Researcher: A histidine on one strand of a sheet, flanked by valine and leucine, marks our site on the DUF4864 domain-containing protein from Hahella. The binder is a nanobody, and both chains are numbered sequentially.

Target: MKLYHYCIWLSLTLAVPAVSAWGSEEEQIVERELIIDVIKTQIEAFRTDDVLTAFMQASPGVKRNLITAENFINMVRYHYTAVYRPQSVTYLEMEVAEPYRVQHLMIIGPEGYGWDAYFVMEQQSDGRWTIGGVHLVKRDDIPV

Starting nanobody: EVQLVESGGGLVQAGGSLRLSCVASGITYPIPFMAWYRQPPGNERDWVATIVVRATDYADSVKGRFTVSRDNAKNTLYLQMNSLEPEDTATYYCWDKLSDIWGQGTLVTVSS

Predicted structure:
């Protein structure tokens, strides 16, 4: 066998069908890990009252709407108490809604009630994921 | 630029039903996080219902009577309102949470 047959063989194996299917599923796993890391960073920032770090995880749209980190944290304290002071956080499934990702959490709030939390994630042009919005749904059952 | 247009409001007798529509334009993908609000005459805007992709949530005053749904192919949010009461009289607005864009509203009047 001549040497250039081996080089051709290696080049051709990169071609076609495994890349699209494989890359898609592995990308979603990596994306979910990055998204969870953003959410964990924001929740830890709330726990330590690191208002600037918590605000930095928010999307540009959230930042434009609330203007200051102080307005942001006041909004979170008043409307999102379960995210502001969770007793526990469980990361559930992530849903794709192109171009967005929606990370589902189960949160036990400071009063012991269970909440479903839906974090709608926006990806920026530099590839970072940011929090565009959060919706909390109180569970009918009391988890404790 | 996202634009939201509500329709389907009108006059209806108590016990009746209406279906509101909110058509989104200026966007090429479904809006994942939308809500319905209503403003009764002389009052503040009150939350009615929210949808995040498939997850739905309702104000206590409308649970069991109102249903939010969407048609992603038409980029349209719906509010099905059943068993209407005079207290449901309001201007109804749809809202895109992510862009903070509101529709112009559609008036619902429920007569006794």
């Amino acid at each position: 066998m001549k040497l250039y047959h081996y080089c051709i063989w290696l080049s051709l194996t990169l071609a076609v069908p495994a890349v699209s299917a494989w890359g898609s599923e592995e990308e979603q796993i990596v994306e979910r890990e990055l998204i969870i890391d953003v959410i964990k960073t924001q929740i830890e920032a709330f726990r330590t009252d690191d208002v600037l770090t918590a605000f930095m995880q928010a999307s540009p749209g959230v930042k434009r709407n609330l203007i200051t980190a102080e307005n942001f944290i006041n909004m979170v304290r008043y409307h999102y108490t379960a995210v502001y002071r969770p007793q526990s956080v469980t990361y559930l499934e992530m849903e794709v809604a192109e171009p967005y990702r929606v990370q589902h959490l189960m949160i036990i709030g400071p009063e012991g009630y269970g909440w479903d939390a839906y974090f709608v994630m926006e990806q920026q042009s530099d590839g970072r994921w940011t929090i565009g919005g959060v919706h909390l749904v109180k569970r009918d059952d009391i988890p404790v | 630029e996202v634009q939201l247009v509500e329709s389907g409001g009108g006059l209806v007798q108590a016990g009746g039903s209406l279906r509101l529509s909110c058509v989104a334009s200026g966007i090429t993908y479904p809006i994942p996080f939308m809500a319905w609000y209503r403003q009764p005459p002389g009052n503040e805007r009150d939350w009615v219902a929210t949808i995040v992709v498939r997850a739905t949530d309702y104000a206590d005053s409308v649970k069991g009577r109102f249903t939010v749904s969407r048609d992603n192919a038409k980029n349209t949010l719906y509010l099905q309102m059943n068993s209407l009461e005079p207290e449901d009289t309001a201007t109804y607005y749809c809202w895109d949470k992510l862009s903070d864009i509101w529709g112009q509203g559609t008036l619902v009047t429920v007569s006794s």

Modeller: That histidine is the target's H135, on a face that also presents Y100, Y118 and V120. Every structure and outcome here is computed, with no experiment to confirm it.

Researcher: Is the predicted effect of A55G, in the binder's CDR2, positive, negative or null?

Modeller: Strongly negative. A55 rests against the target's Y118, and the glycine variant has no reliable placement. Losing the methyl group probably removes a useful contact and loosens the loop.

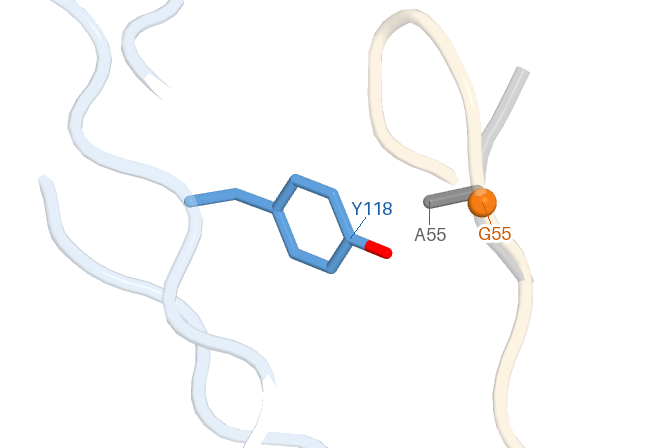
A55G overlaid on the earlier pose near Y118, with the old side chain gray, the new one orange and target residues blue. The close-ups each come from a single predicted structure, whose polar contacts are dashed; a bond that most other predictions lack is treated as absent in the text.

Researcher: Summarise the predicted consequence of P32R in CDR1.

Modeller: Greatly reduced binding. P32 lies against the target's Y100, whereas the arginine variant finds no convincing pose. A long, charged chain may fit poorly where a compact ring braces the loop.

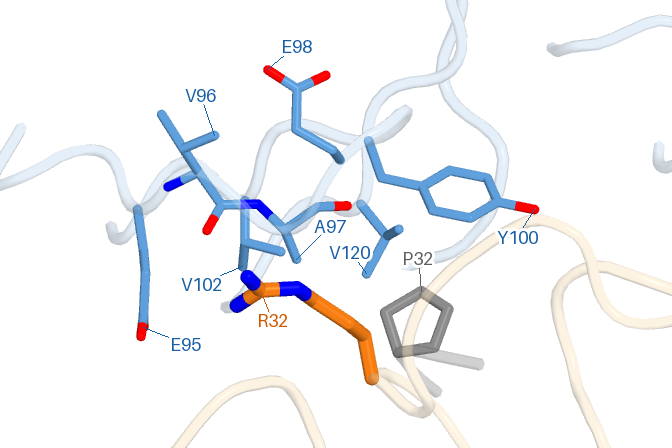
P32R overlaid on the earlier pose, near the target's E98, Y100 and V120.

Researcher: How does D57T, in CDR2, compare with the starting design?

Modeller: It is predicted to bind far more weakly. D57 hydrogen-bonds to the target's H135 and touches V137. With threonine the pose becomes uncertain, suggesting that a hydroxyl cannot stand in for the carboxylate.

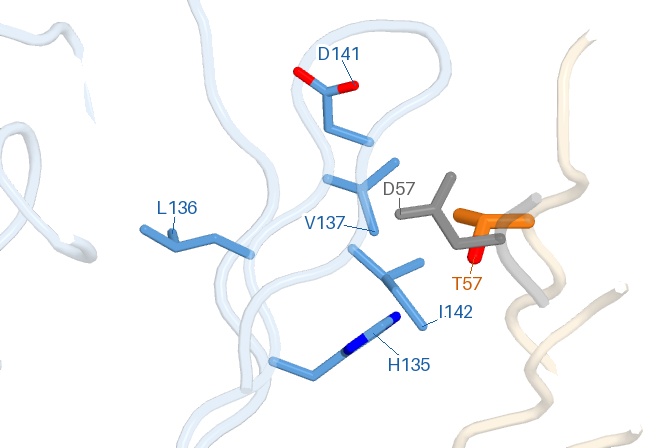
D57T beside the target's H135, L136 and V137.

Researcher: Is R54Y, also in CDR2, a stronger binder?

Modeller: No, it is predicted to be much weaker. R54 forms a salt bridge with the target's E95, which neutral tyrosine cannot do. That may matter here, though the variant has no dependable pose to inspect.

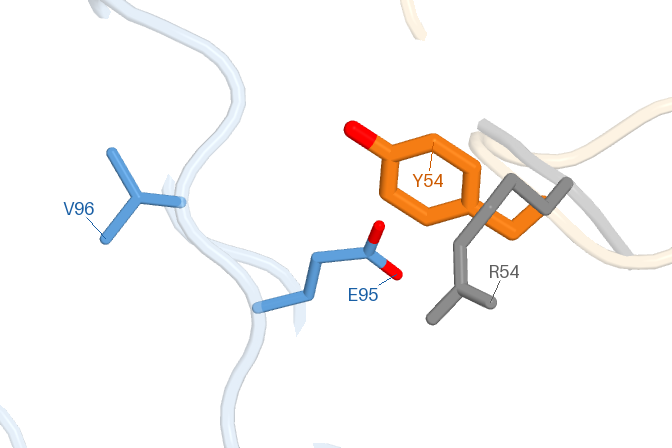
R54Y overlaid on the earlier pose, near the target's E95 and V96.

Researcher: What effect does D57R/L98I have on affinity?

Modeller: A large negative one is predicted, with no settled pose. Arginine reverses the charge beside the target's H135, while isoleucine reshapes a CDR3 side chain that fits against the target's Y100, V120 and G132. Either could be responsible.

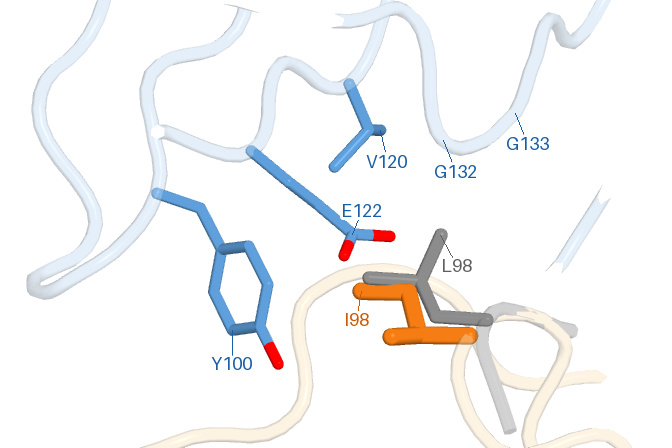
L98I overlaid on the earlier pose, among the target's Y100, V120, E122 and G132.

Researcher: And the consequence of D57Y alone?

Modeller: Sharply reduced predicted binding, again without a trustworthy pose. Threonine, tyrosine and, in a pair, arginine all fare badly here, so I infer that aspartate's size and charge suit the target's H135.

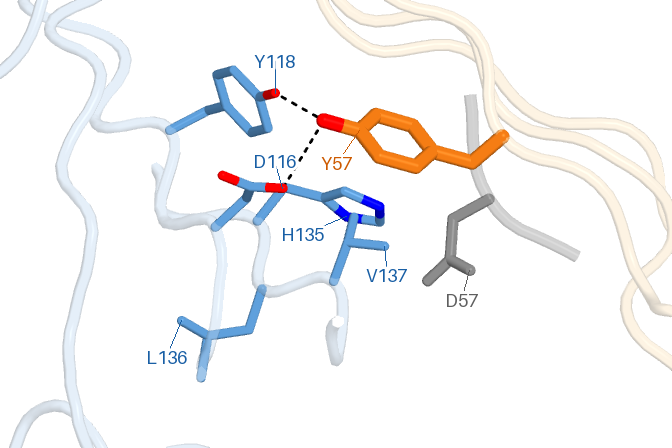
D57Y near the target's Y118, H135 and V137.

Researcher: How does Y29F, in CDR1, compare with the start?

Modeller: It is predicted to bind more tightly, and becomes the current lead. Y29 contacts the target's P99 and Y100, while F29 contacts E98 and P99. Without its hydroxyl, the ring may settle more comfortably against this loop's proline.

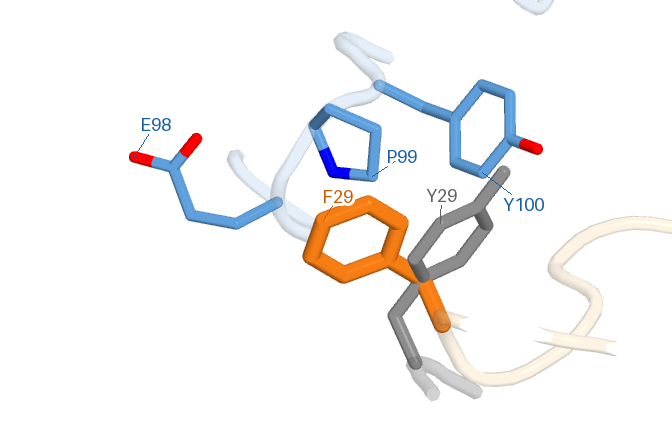
Y29F beside the target's E98, P99 and Y100.

Researcher: Is P32W/K97Y stronger than the current lead?

Modeller: No, far weaker in the prediction. W32 trades proline's contacts with the target's Y100 and V120 for hydrogen bonds to the backbone of A97 and E98. In CDR3, Y97 only grazes the target, as K97 does. The binder's F33 shifts from G133, V134 and H135 towards Y100 and V102. That displacement may outweigh the new bonds, though neither substitution is isolated.

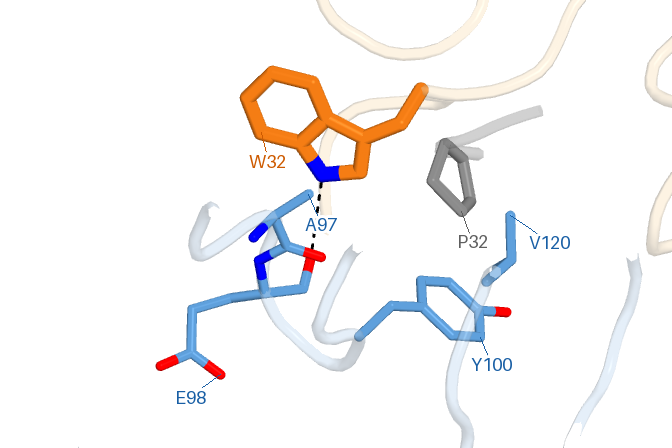
P32W near the target's A97, E98, Y100 and V120.

Researcher: Is the effect of I31R/K97G positive, negative or null?

Modeller: Positive, as modelled, and both substitutions join the current lead. In CDR1, I31 has no stable contact, but R31 hydrogen-bonds to the target's Y100. G97, like the lysine, is marginal to the interface, and the binder's V53 gains contact with the target's V102. The new bond is a plausible cause, but removing the lysine could also help.

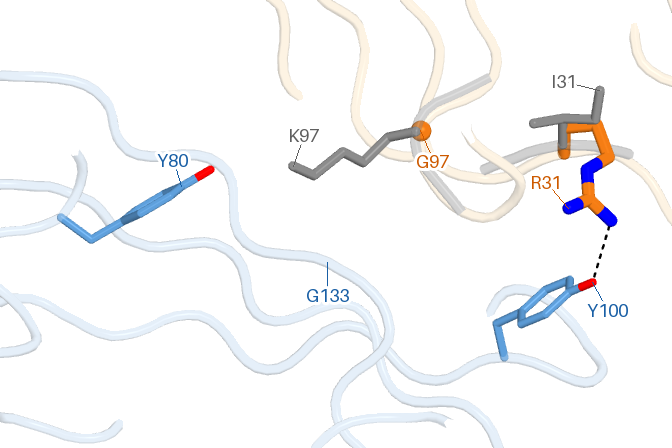
I31R/K97G with the target's Y80, Y100 and G133.

Researcher: Summarise what F33Y/V52P does to binding.

Modeller: Predicted binding drops steeply, and the pose is unresolved. In CDR1, F33 covers the target's V120 and G133 through H135. In CDR2, V52 meets V102, Y118 and H135. A hydroxyl may be unwelcome on that largely nonpolar patch, or proline may distort CDR2.

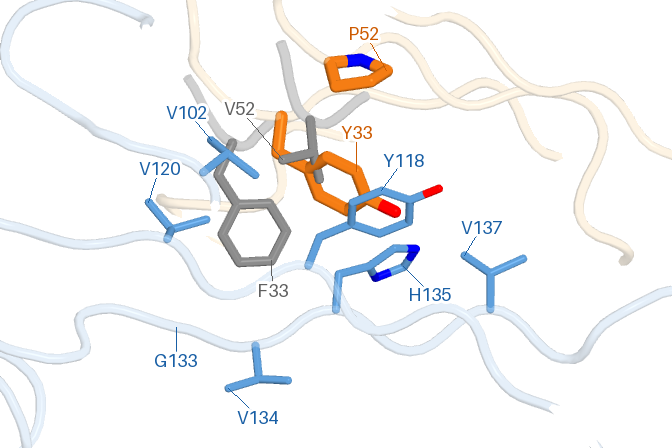
F33Y/V52P facing the target's V102, Y118, V120 and H135.

Researcher: How does F33L/D100V compare with the current lead?

Modeller: It is expected to bind much more weakly. L33 keeps the target's V120 and H135 and reaches Y118, but leaves G133 and V134. In CDR3, V100 loses aspartate's faint contact with the target's N65. The binder shifts, gaining contacts through Y37, W47 and T50 but losing those from F29 to P99, R31 to Y100 and V52 to H135. Perhaps the flat ring holds the binder in register, although D100V may contribute.

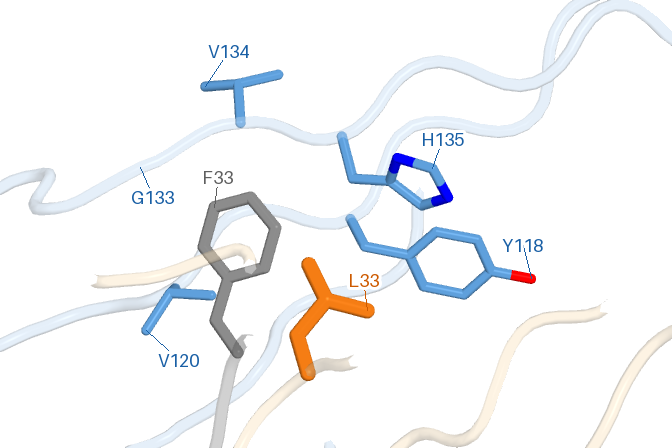
F33L against the target's Y118, V120 and G133 through H135.

Researcher: Is F29I/G97E a stronger binder?

Modeller: No, it is predicted to be far weaker. F29 leans on the target's P99 and G97 skims G132, but neither replacement makes a lasting contact. The binder also loses D57's hydrogen bond to H135 and L98's contact with E122. Isoleucine may lack the ring's reach, but the glutamate could equally disturb the fit.

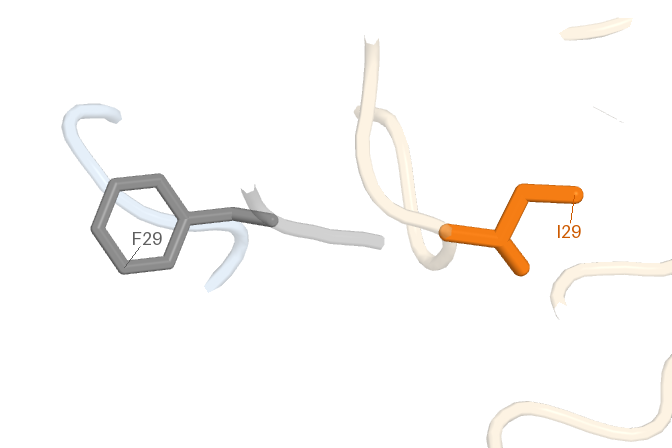
F29I with the old binder overlaid on the new pose, and no target residue close enough to draw.

Researcher: What effect does V53G/A55V, in CDR2, have on affinity?

Modeller: A positive one is predicted, so both enter the current lead. G53 largely gives up valine's contacts with the target's E95, A97 and V102, and V52 also leaves V102. V55 keeps alanine's contact with Y118. The binder gains backbone hydrogen bonds from R54 to E95 and from S99 to N65. Glycine may let the loop settle while valine offers Y118 more nonpolar surface, but their shares are inseparable.

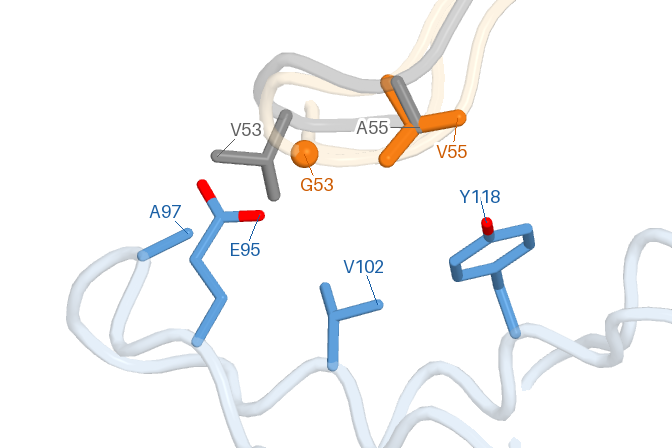
V53G/A55V near the target's E95, A97, V102 and Y118.

Researcher: What is the consequence of R54Y/L98Y?

Modeller: Much reduced binding in the prediction. Y54 keeps arginine's packing and backbone bond with the target's E95. Y98 keeps leucine's contacts and adds a hydrogen bond to E122, while framework residue W47 loses H135. These contacts hardly explain so large a drop, though R54Y also fares badly alone in the starting design.

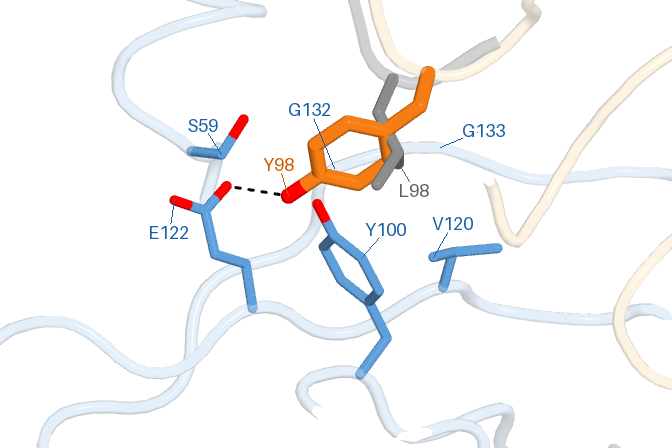
L98Y among the target's Y100, V120, E122 and G132.

Researcher: How does P30S/F33G, in CDR1, compare with the current lead?

Modeller: Predicted binding is far weaker, with no credible pose. P30 only brushes the target's Y100, whereas glycine removes F33's whole ring from the V120 and H135 patch. I suspect the missing ring, though serine could also loosen the loop.

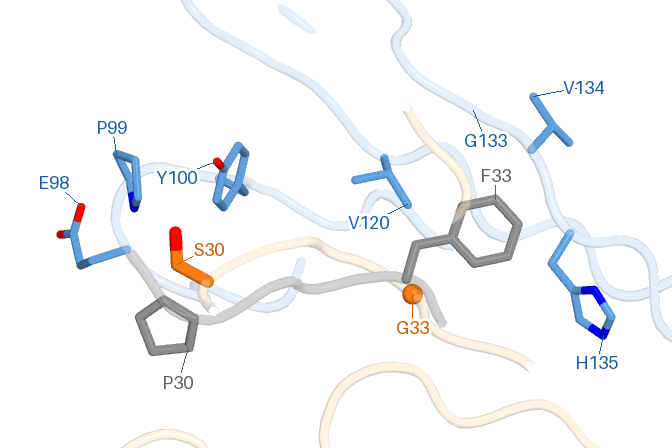
P30S/F33G overlaid on the earlier pose, near the target's Y100, V120 and H135.

Researcher: Is D100G a stronger binder?

Modeller: No, it is predicted to bind about as well, and is not carried forward. Aspartate and glycine both just graze the target's N65, so this side chain seems to contribute little.

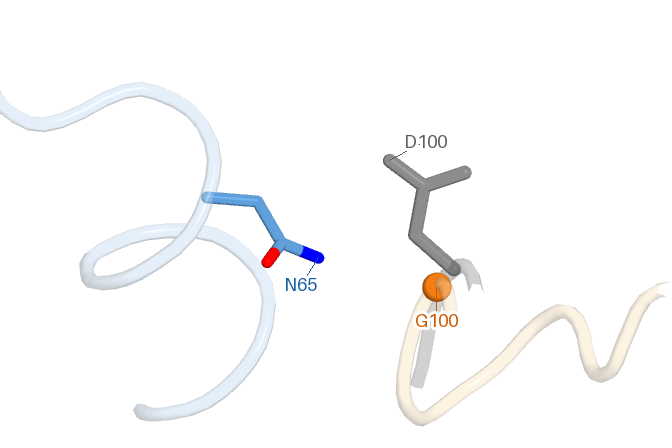
D100G near the target's N65.

Researcher: Is the effect of R31S/T50D positive, negative or null?

Modeller: Strongly negative by prediction, with no reliable pose. Serine is probably too short to keep R31's bond to the target's Y100. In CDR2, aspartate replaces a threonine lying against H135, adding a charge that may be costly to bury. Either could explain it.

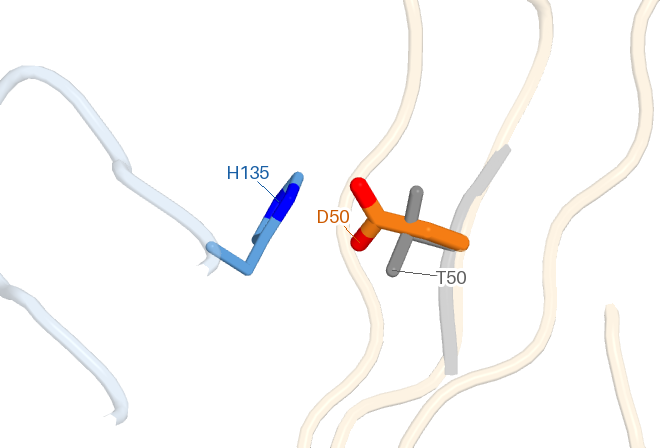
T50D overlaid on the earlier pose, beside the target's H135.

Researcher: Which design is best overall?

Modeller: The one carrying Y29F/I31R/V53G/A55V/K97G. It is predicted to bind far better than the start, with a confidently modelled interface.

Its sequence: EVQLVESGGGLVQAGGSLRLSCVASGITFPRPFMAWYRQPPGNERDWVATIVGRVTDYADSVKGRFTVSRDNAKNTLYLQMNSLEPEDTATYYCWDGLSDIWGQGTLVTVSS

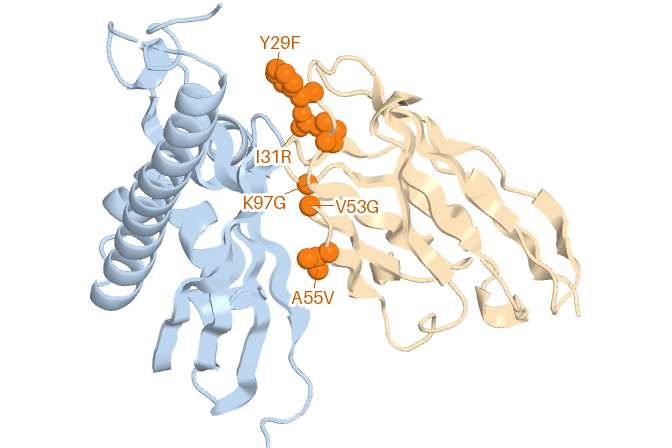
The final complex, with the target pale blue, the binder pale orange and side chains that differ from the start as orange spheres.

Researcher: What does this target want from a binder?

Modeller: The predictions favor nonpolar cover over the sheet, with hydrogen bonds around it. The binder's F33 lies over the target's V120 and G133 through H135, while P32 and L98 meet Y100 and V120. The target's H135 takes a hydrogen bond from D57 and packing from W47, T50 and V52. Around that core, the favored binder has phenylalanine at 29 against P99, arginine at 31 for Y100, arginine at 54 beside E95, and a small hydrophobic residue at 55 against Y118. Glycine suits 53 and 97 alongside their partner substitutions, and the backbone of S99 reaches N65.

The predictions argue against replacing D57, enlarging P32, putting tyrosine at 54 or stripping 55 to glycine. Changes to F33, T50, V52 and L98 also look risky, though that evidence comes only from paired substitutions. An added hydrogen bond is no guarantee of better predicted binding, especially when the existing packing shifts.